Interviewer: The target is the transcriptional regulator MraZ from Chloroflexota: MFLGEYEHTIDSKGRMAVPARFRVQLDRGAVIGKGMGACLSIYTMARWEEKSNELTAGKSSEELRDFERRIYPSASEVELDGQGRIVLPAKLRAYARLETEVTVVGVRDHIEIWNRGTWQAYQERLDAEGSGIPF

The starting minibinder is: MEEVKKQYNKLEKVMKKLGVSTDDLKGVFEAENPAYALFFVAFNFFMSTDFEDPKDKQTVINIVKALDKALN

Backbone model:
Amino acid sequence: MFLGEYEHTIDSKGRMAVPARFRVQLDRGAVIGKGMGACLSIYTMARWEEKSNELTAGKSSEELRDFERRIYPSASEVELDGQGRIVLPAKLRAYARLETEVTVVGVRDHIEIWNRGTWQAYQERLDAEGSGIPF
Amino acid sequence: MEEVKKQYNKLEKVMKKLGVSTDDLKGVFEAENPAYALFFVAFNFFMSTDFEDPKDKQTVINIVKALDKALN
């Protein structure tokens, strides 16, 4: 389970430190891809496999091959380095308009990476509307 | 194209029911391959969503499968 909000940065080589509380959950591999909205999503390898297997249940061998050719080239496996960082692929950083400053958010079963300004504007809107409680 | 539009409407309905923004659906029909564009939105929505209602989950699975078949 991933919880919390963390302010992090991306270095000149496209690397971002994963929040320390999330690192042990990613020890067995992770997959990064486009998220819903202008963010990136990180899944554990186990979660990625679990959900992708639900999409392939009942497919013939040919249908499975075609599905795999559409999906797997669009995803990127990432590993934590010895300093707890991951490399964010340049295409994905461009998709989410990530700059140096980012917000890393735990969303129960996955992690999201947002442009810090975009995320901050969203949070300020919620505060101005008087809700006061994140959803 | 009729199949793509049918699945688009189904996906939009589930996204709205679950309070997910439909902004990722914008431009699907202007894409070079609308079926592929919609397939990818449906796939990402499924992967990023923790469904509470199994009927909603199965609906999205069926959308992804229908679009995958349409791409063949």

Designer: All structures and changes in binding here are computed predictions, and none is confirmed by measurement.

Interviewer: What does V20T do to the binder?

Designer: It leaves predicted binding about the same. Valine at this loop position only grazes the target's M36, and so does the similarly sized threonine. The starting design remains the parent, the best so far, on which each step builds.

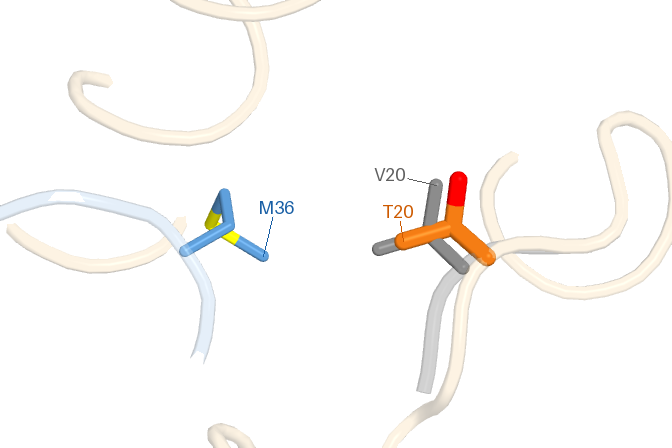
V20T near the target's M36, with the old side chain gray, the new one orange and target residues blue. Here and below, any dashes link polar atoms that lie close in one sampled model; some don't hold up in repeat predictions, and the text doesn't count them.

Interviewer: What about F46L together with D50A?

Designer: The pair is predicted to weaken binding greatly and is dropped. In the parent, F46 in helix 2 lies against the target's K51, E54 and L55, while D50 in the following loop forms a salt bridge with the target's R108. Losing both the ring and the charge could be costly, but the model cannot place this variant reliably, so neither new contacts nor individual blame can be assigned.

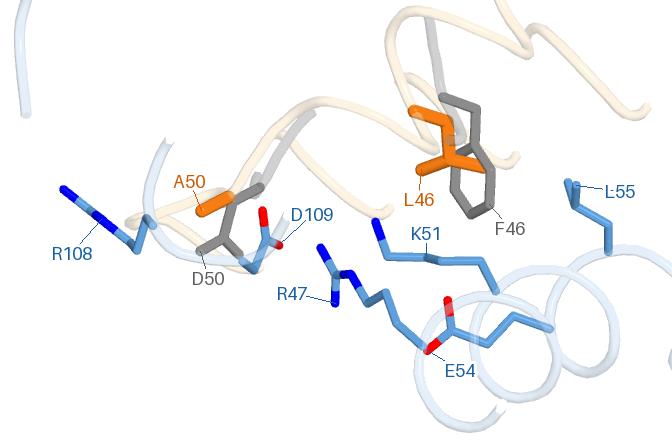
F46L and D50A with the target's R47, K51, E54, L55, R108 and D109.

Interviewer: And D68K, in helix 3?

Designer: It comes out behind in the prediction, so D68 stays. The aspartate forms salt bridges with the target's K59 and R70, whereas lysine just rests against the target's F67. The binder's F39 also loses touch with R70. Putting a positive charge beside two positive partners is the likely problem.

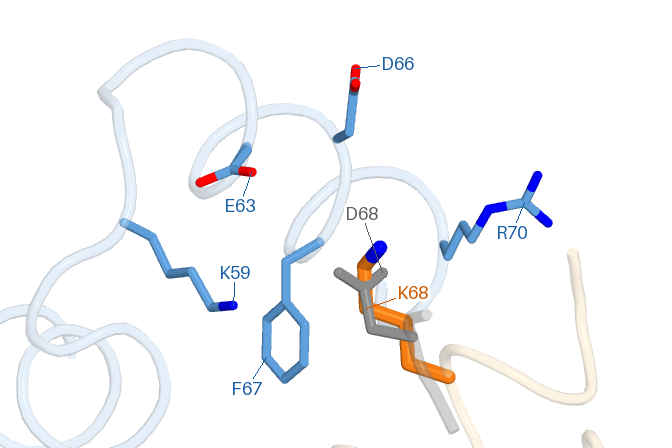
D68K with the target's K59, E63, D66, F67 and R70.

Interviewer: How do F43M and K65Q fare together?

Designer: The prediction hardly moves, and the parent stands. F43 in helix 2 sits among the target's W48, L55, F67 and I71, of which methionine keeps only I71. In helix 3, glutamine hydrogen-bonds to the target backbone at L55, where lysine uses A57. A gain may be offsetting a loss, but this step cannot separate them.

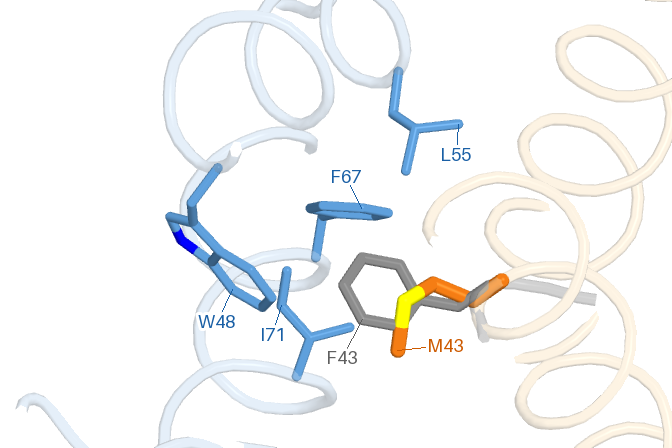
F43M with the target's W48, L55, F67 and I71.

Interviewer: What happens with D50E?

Designer: Predicted binding is essentially unchanged, and D50 is retained. The longer glutamate makes more contact with the target's R108 and D109, but the charges are as before: a salt bridge to R108 and a like charge near D109.

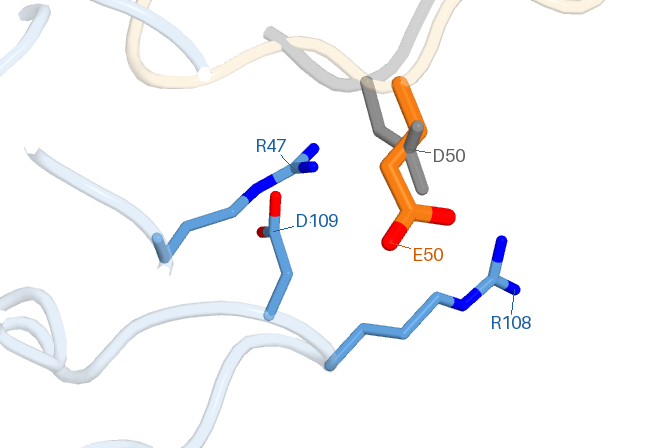
D50E with the target's R47, R108 and D109.

Interviewer: What about F46H?

Designer: This replacement is predicted to improve binding, and it becomes the parent. Histidine preserves phenylalanine's contacts with the target's K51, E54 and L55, including the hydrogen bond from its own backbone to K51. It adds hydrogen bonds to E54 and to the backbone of K51. A polar ring seems to suit this partly charged patch, covering it while also bonding to it. Elsewhere, the binder's Y36 gains a hydrogen bond to the backbone of the target's R70.

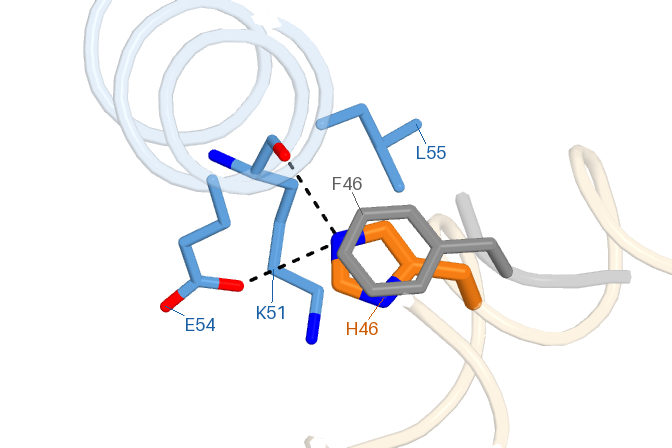
F46H with the target's K51, E54 and L55.

Interviewer: And Y36F combined with V64A?

Designer: By the model, that variant is less likely to bind, and it is set aside. Phenylalanine in helix 2 still leans on the target's R70 but lacks the hydroxyl for tyrosine's hydrogen bond. In helix 3, valine sits snugly against the target's L55, which alanine scarcely reaches. Either loss could matter.

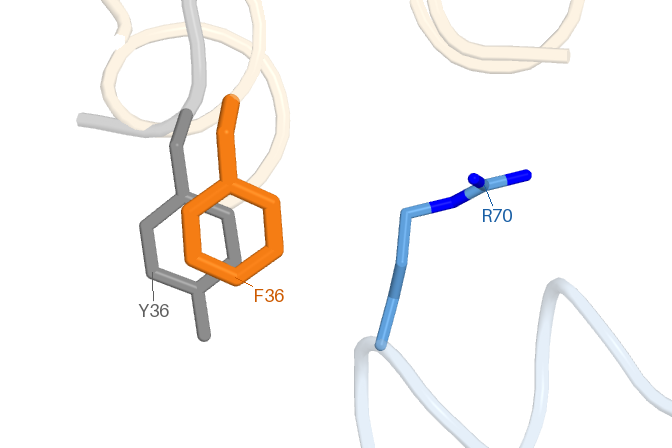
Y36F with the target's R70.

Interviewer: What does D24L do?

Designer: It makes little difference to the prediction and is not adopted. This loop aspartate touches the target's M36 and hydrogen-bonds to the backbone of G37. Leucine gives up the bond but lies against both residues, perhaps an even trade.

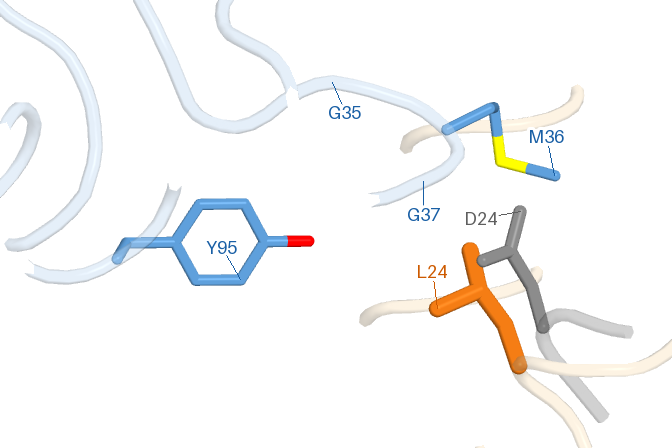
D24L with the target's G35, M36, G37 and Y95.

Interviewer: How about N44T, in helix 2?

Designer: It comes out ahead in the prediction and joins F46H in the parent. Asparagine contacts the target's M36, while threonine fits against both G35 and M36. Glycine leaves the backbone exposed, and a closer fit to that stretch of loop plausibly explains the gain.

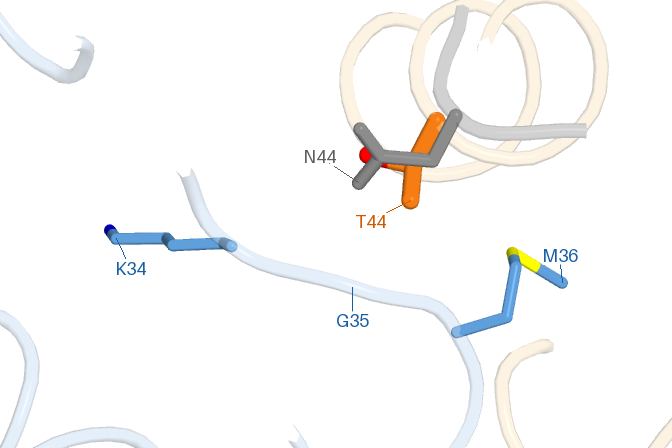
N44T with the target's K34, G35 and M36.

Interviewer: And S48D?

Designer: It is predicted to impair binding, so serine stays. At the end of helix 2, serine only brushes the target's M36, Y43 and H110. Aspartate hydrogen-bonds to Y43 and presses against H110, but it also approaches the target's negatively charged E112, and the binder's M47 loses contact with the target's S52. Repulsion or crowding may outweigh the new bond.

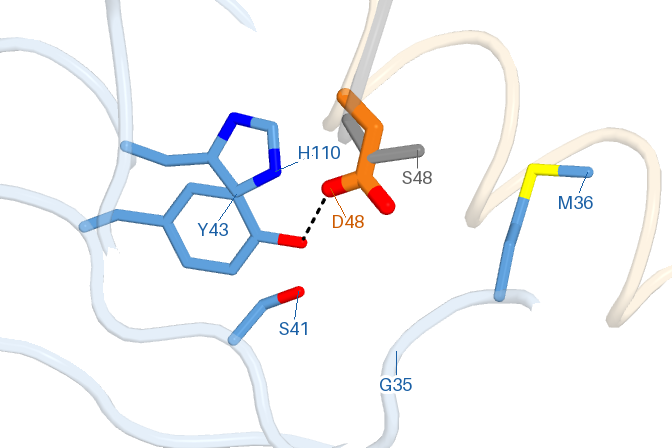
S48D with the target's G35, M36, S41, Y43 and H110.

Interviewer: What if Y36F is paired with K65L?

Designer: The pair comes out level with the parent in the prediction and is not kept. Position 36 again loses its hydrogen bond to the target's R70. Leucine gives up lysine's bond to the backbone of the target's A57 and only skims L55 and K59. Neither bond appears essential, which casts suspicion on V64A in the earlier pairing without proving it responsible.

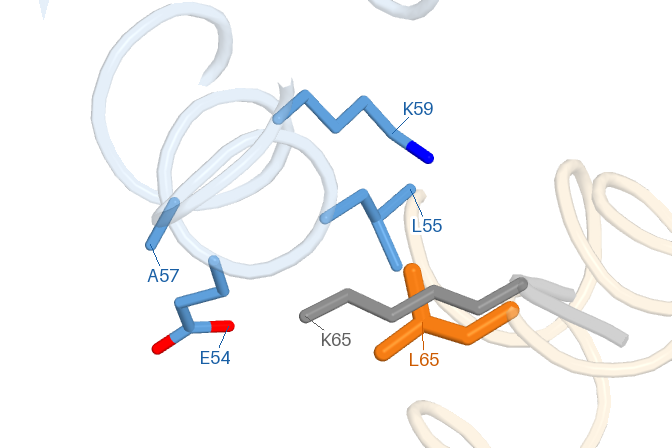
K65L with the target's E54, L55, A57 and K59.

Interviewer: What about D24N with K57R?

Designer: Predicted binding holds steady, and the parent is unchanged. Asparagine reproduces aspartate's contacts with the target's M36 and G37, so the charge at 24 seems dispensable. In helix 3, arginine loses lysine's salt bridge to the target's E54 and hardly meets that residue, with no evident net cost.

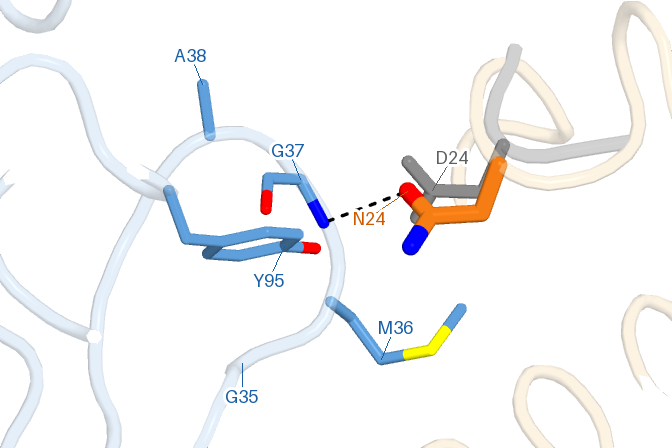
D24N with the target's G35, M36, G37, A38 and Y95.

Interviewer: And F51H?

Designer: The model predicts weaker binding, so F51 remains. This loop phenylalanine makes only glancing contact with the target's K51, and histidine has no consistent partner. The binder's K65 also loses its bond to the target's A57. These contacts explain little; the phenylalanine might help support the binder's own shape.

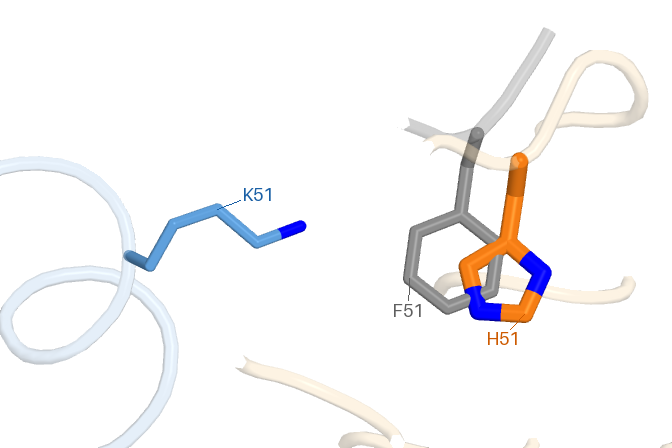
F51H with the target's K51.

Interviewer: What does F43L do?

Designer: It falls behind in the prediction and is discarded. Phenylalanine spans the target's W48, L55, F67 and I71, but leucine reaches only I71, and the binder's M47 slips off the target's S52. The ring probably fills this hydrophobic pocket better. Methionine loses the same pocket contacts with no net predicted penalty, though it comes with K65Q, which may compensate.

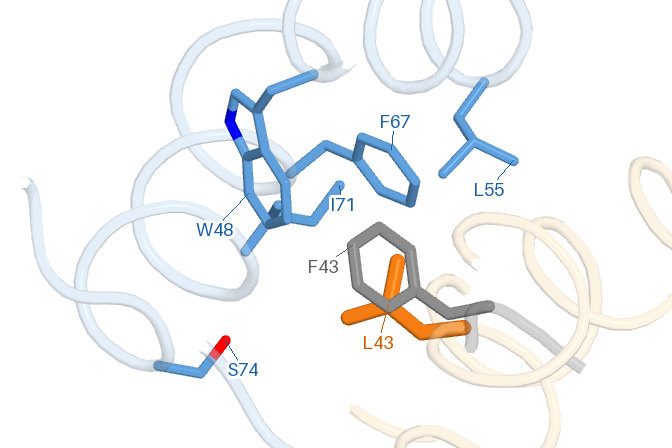
F43L with the target's W48, L55, F67, I71 and S74.

Interviewer: How do D24Q and V64A fare together?

Designer: They are predicted to weaken binding, and neither is carried forward. Glutamine lies against the target's M36 and G37 without aspartate's hydrogen bond, much as the tolerated leucine does. Alanine again falls short of the target's L55. Since both pairings containing V64A lose ground, it is the likelier cause, although neither isolates it.

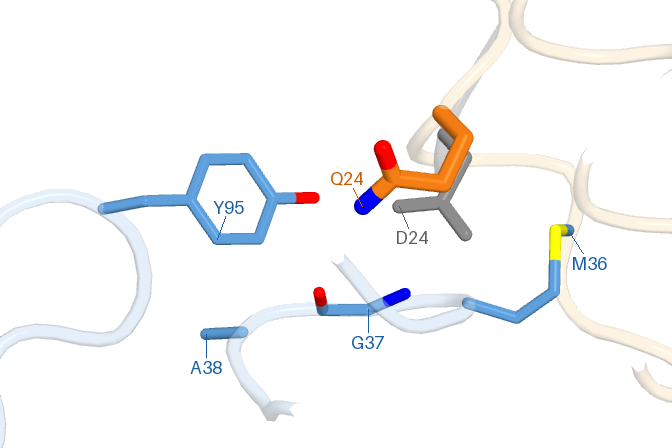
D24Q with the target's M36, G37, A38 and Y95.

Interviewer: What about T44Q?

Designer: There is no clear change in predicted binding, so threonine stays. Glutamine keeps the contact with the target's M36 and exchanges threonine's fit against G35 for hydrogen bonds to the backbone of K34 and G35. Engaging that backbone either way seems to serve about equally.

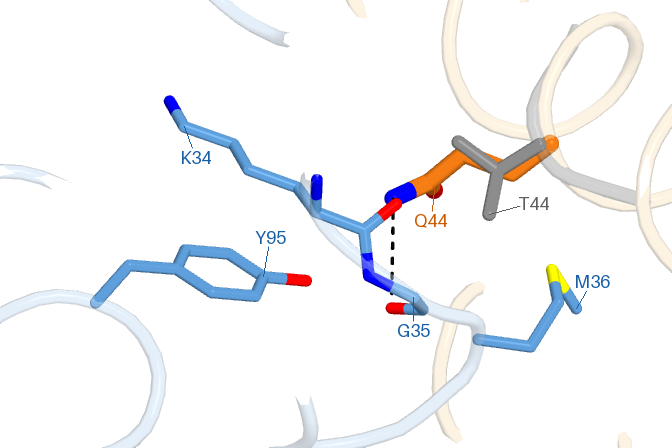
T44Q with the target's K34, G35, M36 and Y95.

Interviewer: And F40E with K65N?

Designer: This variant is more likely to bind, by the model, and becomes the parent. In helix 2, F40 rests against the target's K34 and Y95, whereas glutamate forms a salt bridge with K34. Asparagine at 65 replaces lysine's bond to the target's A57 with hydrogen bonds to the backbone of L55 and to K59, and removes a positive charge near K59. Both replacements plausibly suit the target's lysines, but neither can be credited alone.

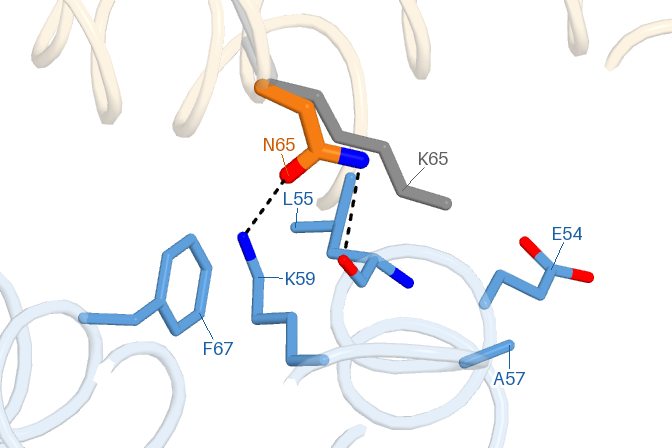
K65N with the target's E54, L55, A57, K59 and F67.

Interviewer: What does S48Y do?

Designer: It is predicted to impair binding and is left out. Tyrosine presses against the target's M36 and H110, which serine only skirts. As with aspartate, more contact brings a poorer prediction, suggesting there is little room here for a larger side chain.

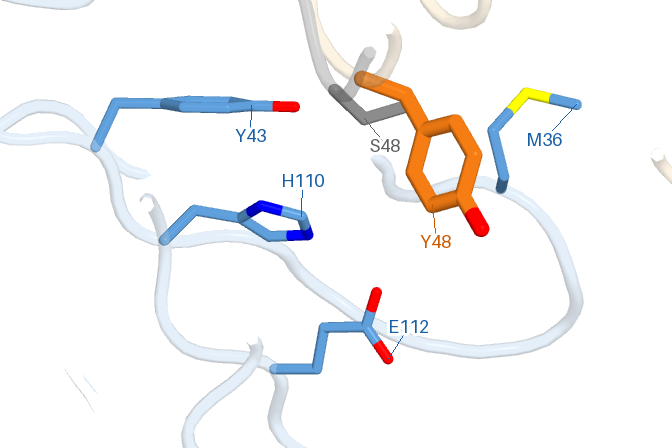
S48Y with the target's M36, Y43, H110 and E112.

Interviewer: Which design is best overall?

Designer: The one carrying F40E, N44T, F46H and K65N, which comes out far ahead of the start in the prediction, with a confidently modelled interface: MEEVKKQYNKLEKVMKKLGVSTDDLKGVFEAENPAYALFEVAFTFHMSTDFEDPKDKQTVINIVNALDKALN

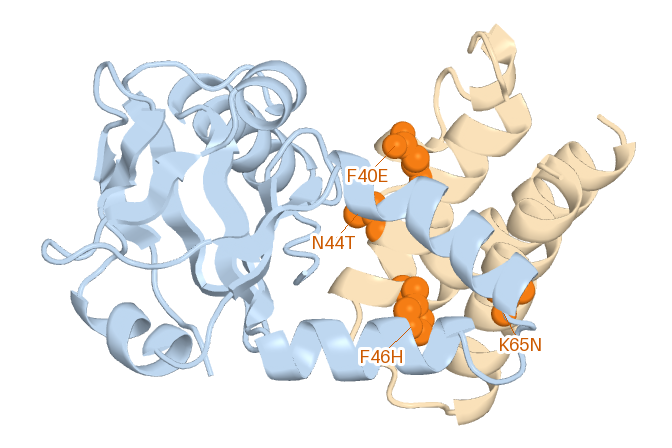
The whole final complex, with the target pale blue, the binder pale orange and side chains that differ from the start as orange spheres.

Interviewer: So what does this target want from a binder?

Designer: The predictions favor a hydrophobic center with well-matched polar groups around it. The binder's F39, F43, M47, I61 and V64 cover the target's W48, L55, F67 and I71. Position 43 does better with phenylalanine than leucine, and 64 probably needs more bulk than alanine.

Around that center, they favor histidine at 46 for the target's K51 and E54, threonine or glutamine at 44 for its G35 and M36, and aspartate at 68 for its K59 and R70. Glutamate at 40 and asparagine at 65 are favored as a pair, facing the target's K34 and K59. Binder position 50 accepts either acidic residue beside the target's arginines, and 20 and 24 tolerate some variation.

The predictions argue against a positive charge at 68, enlarging the serine at 48, histidine in place of F51 and, most strongly, combining F46L with D50A.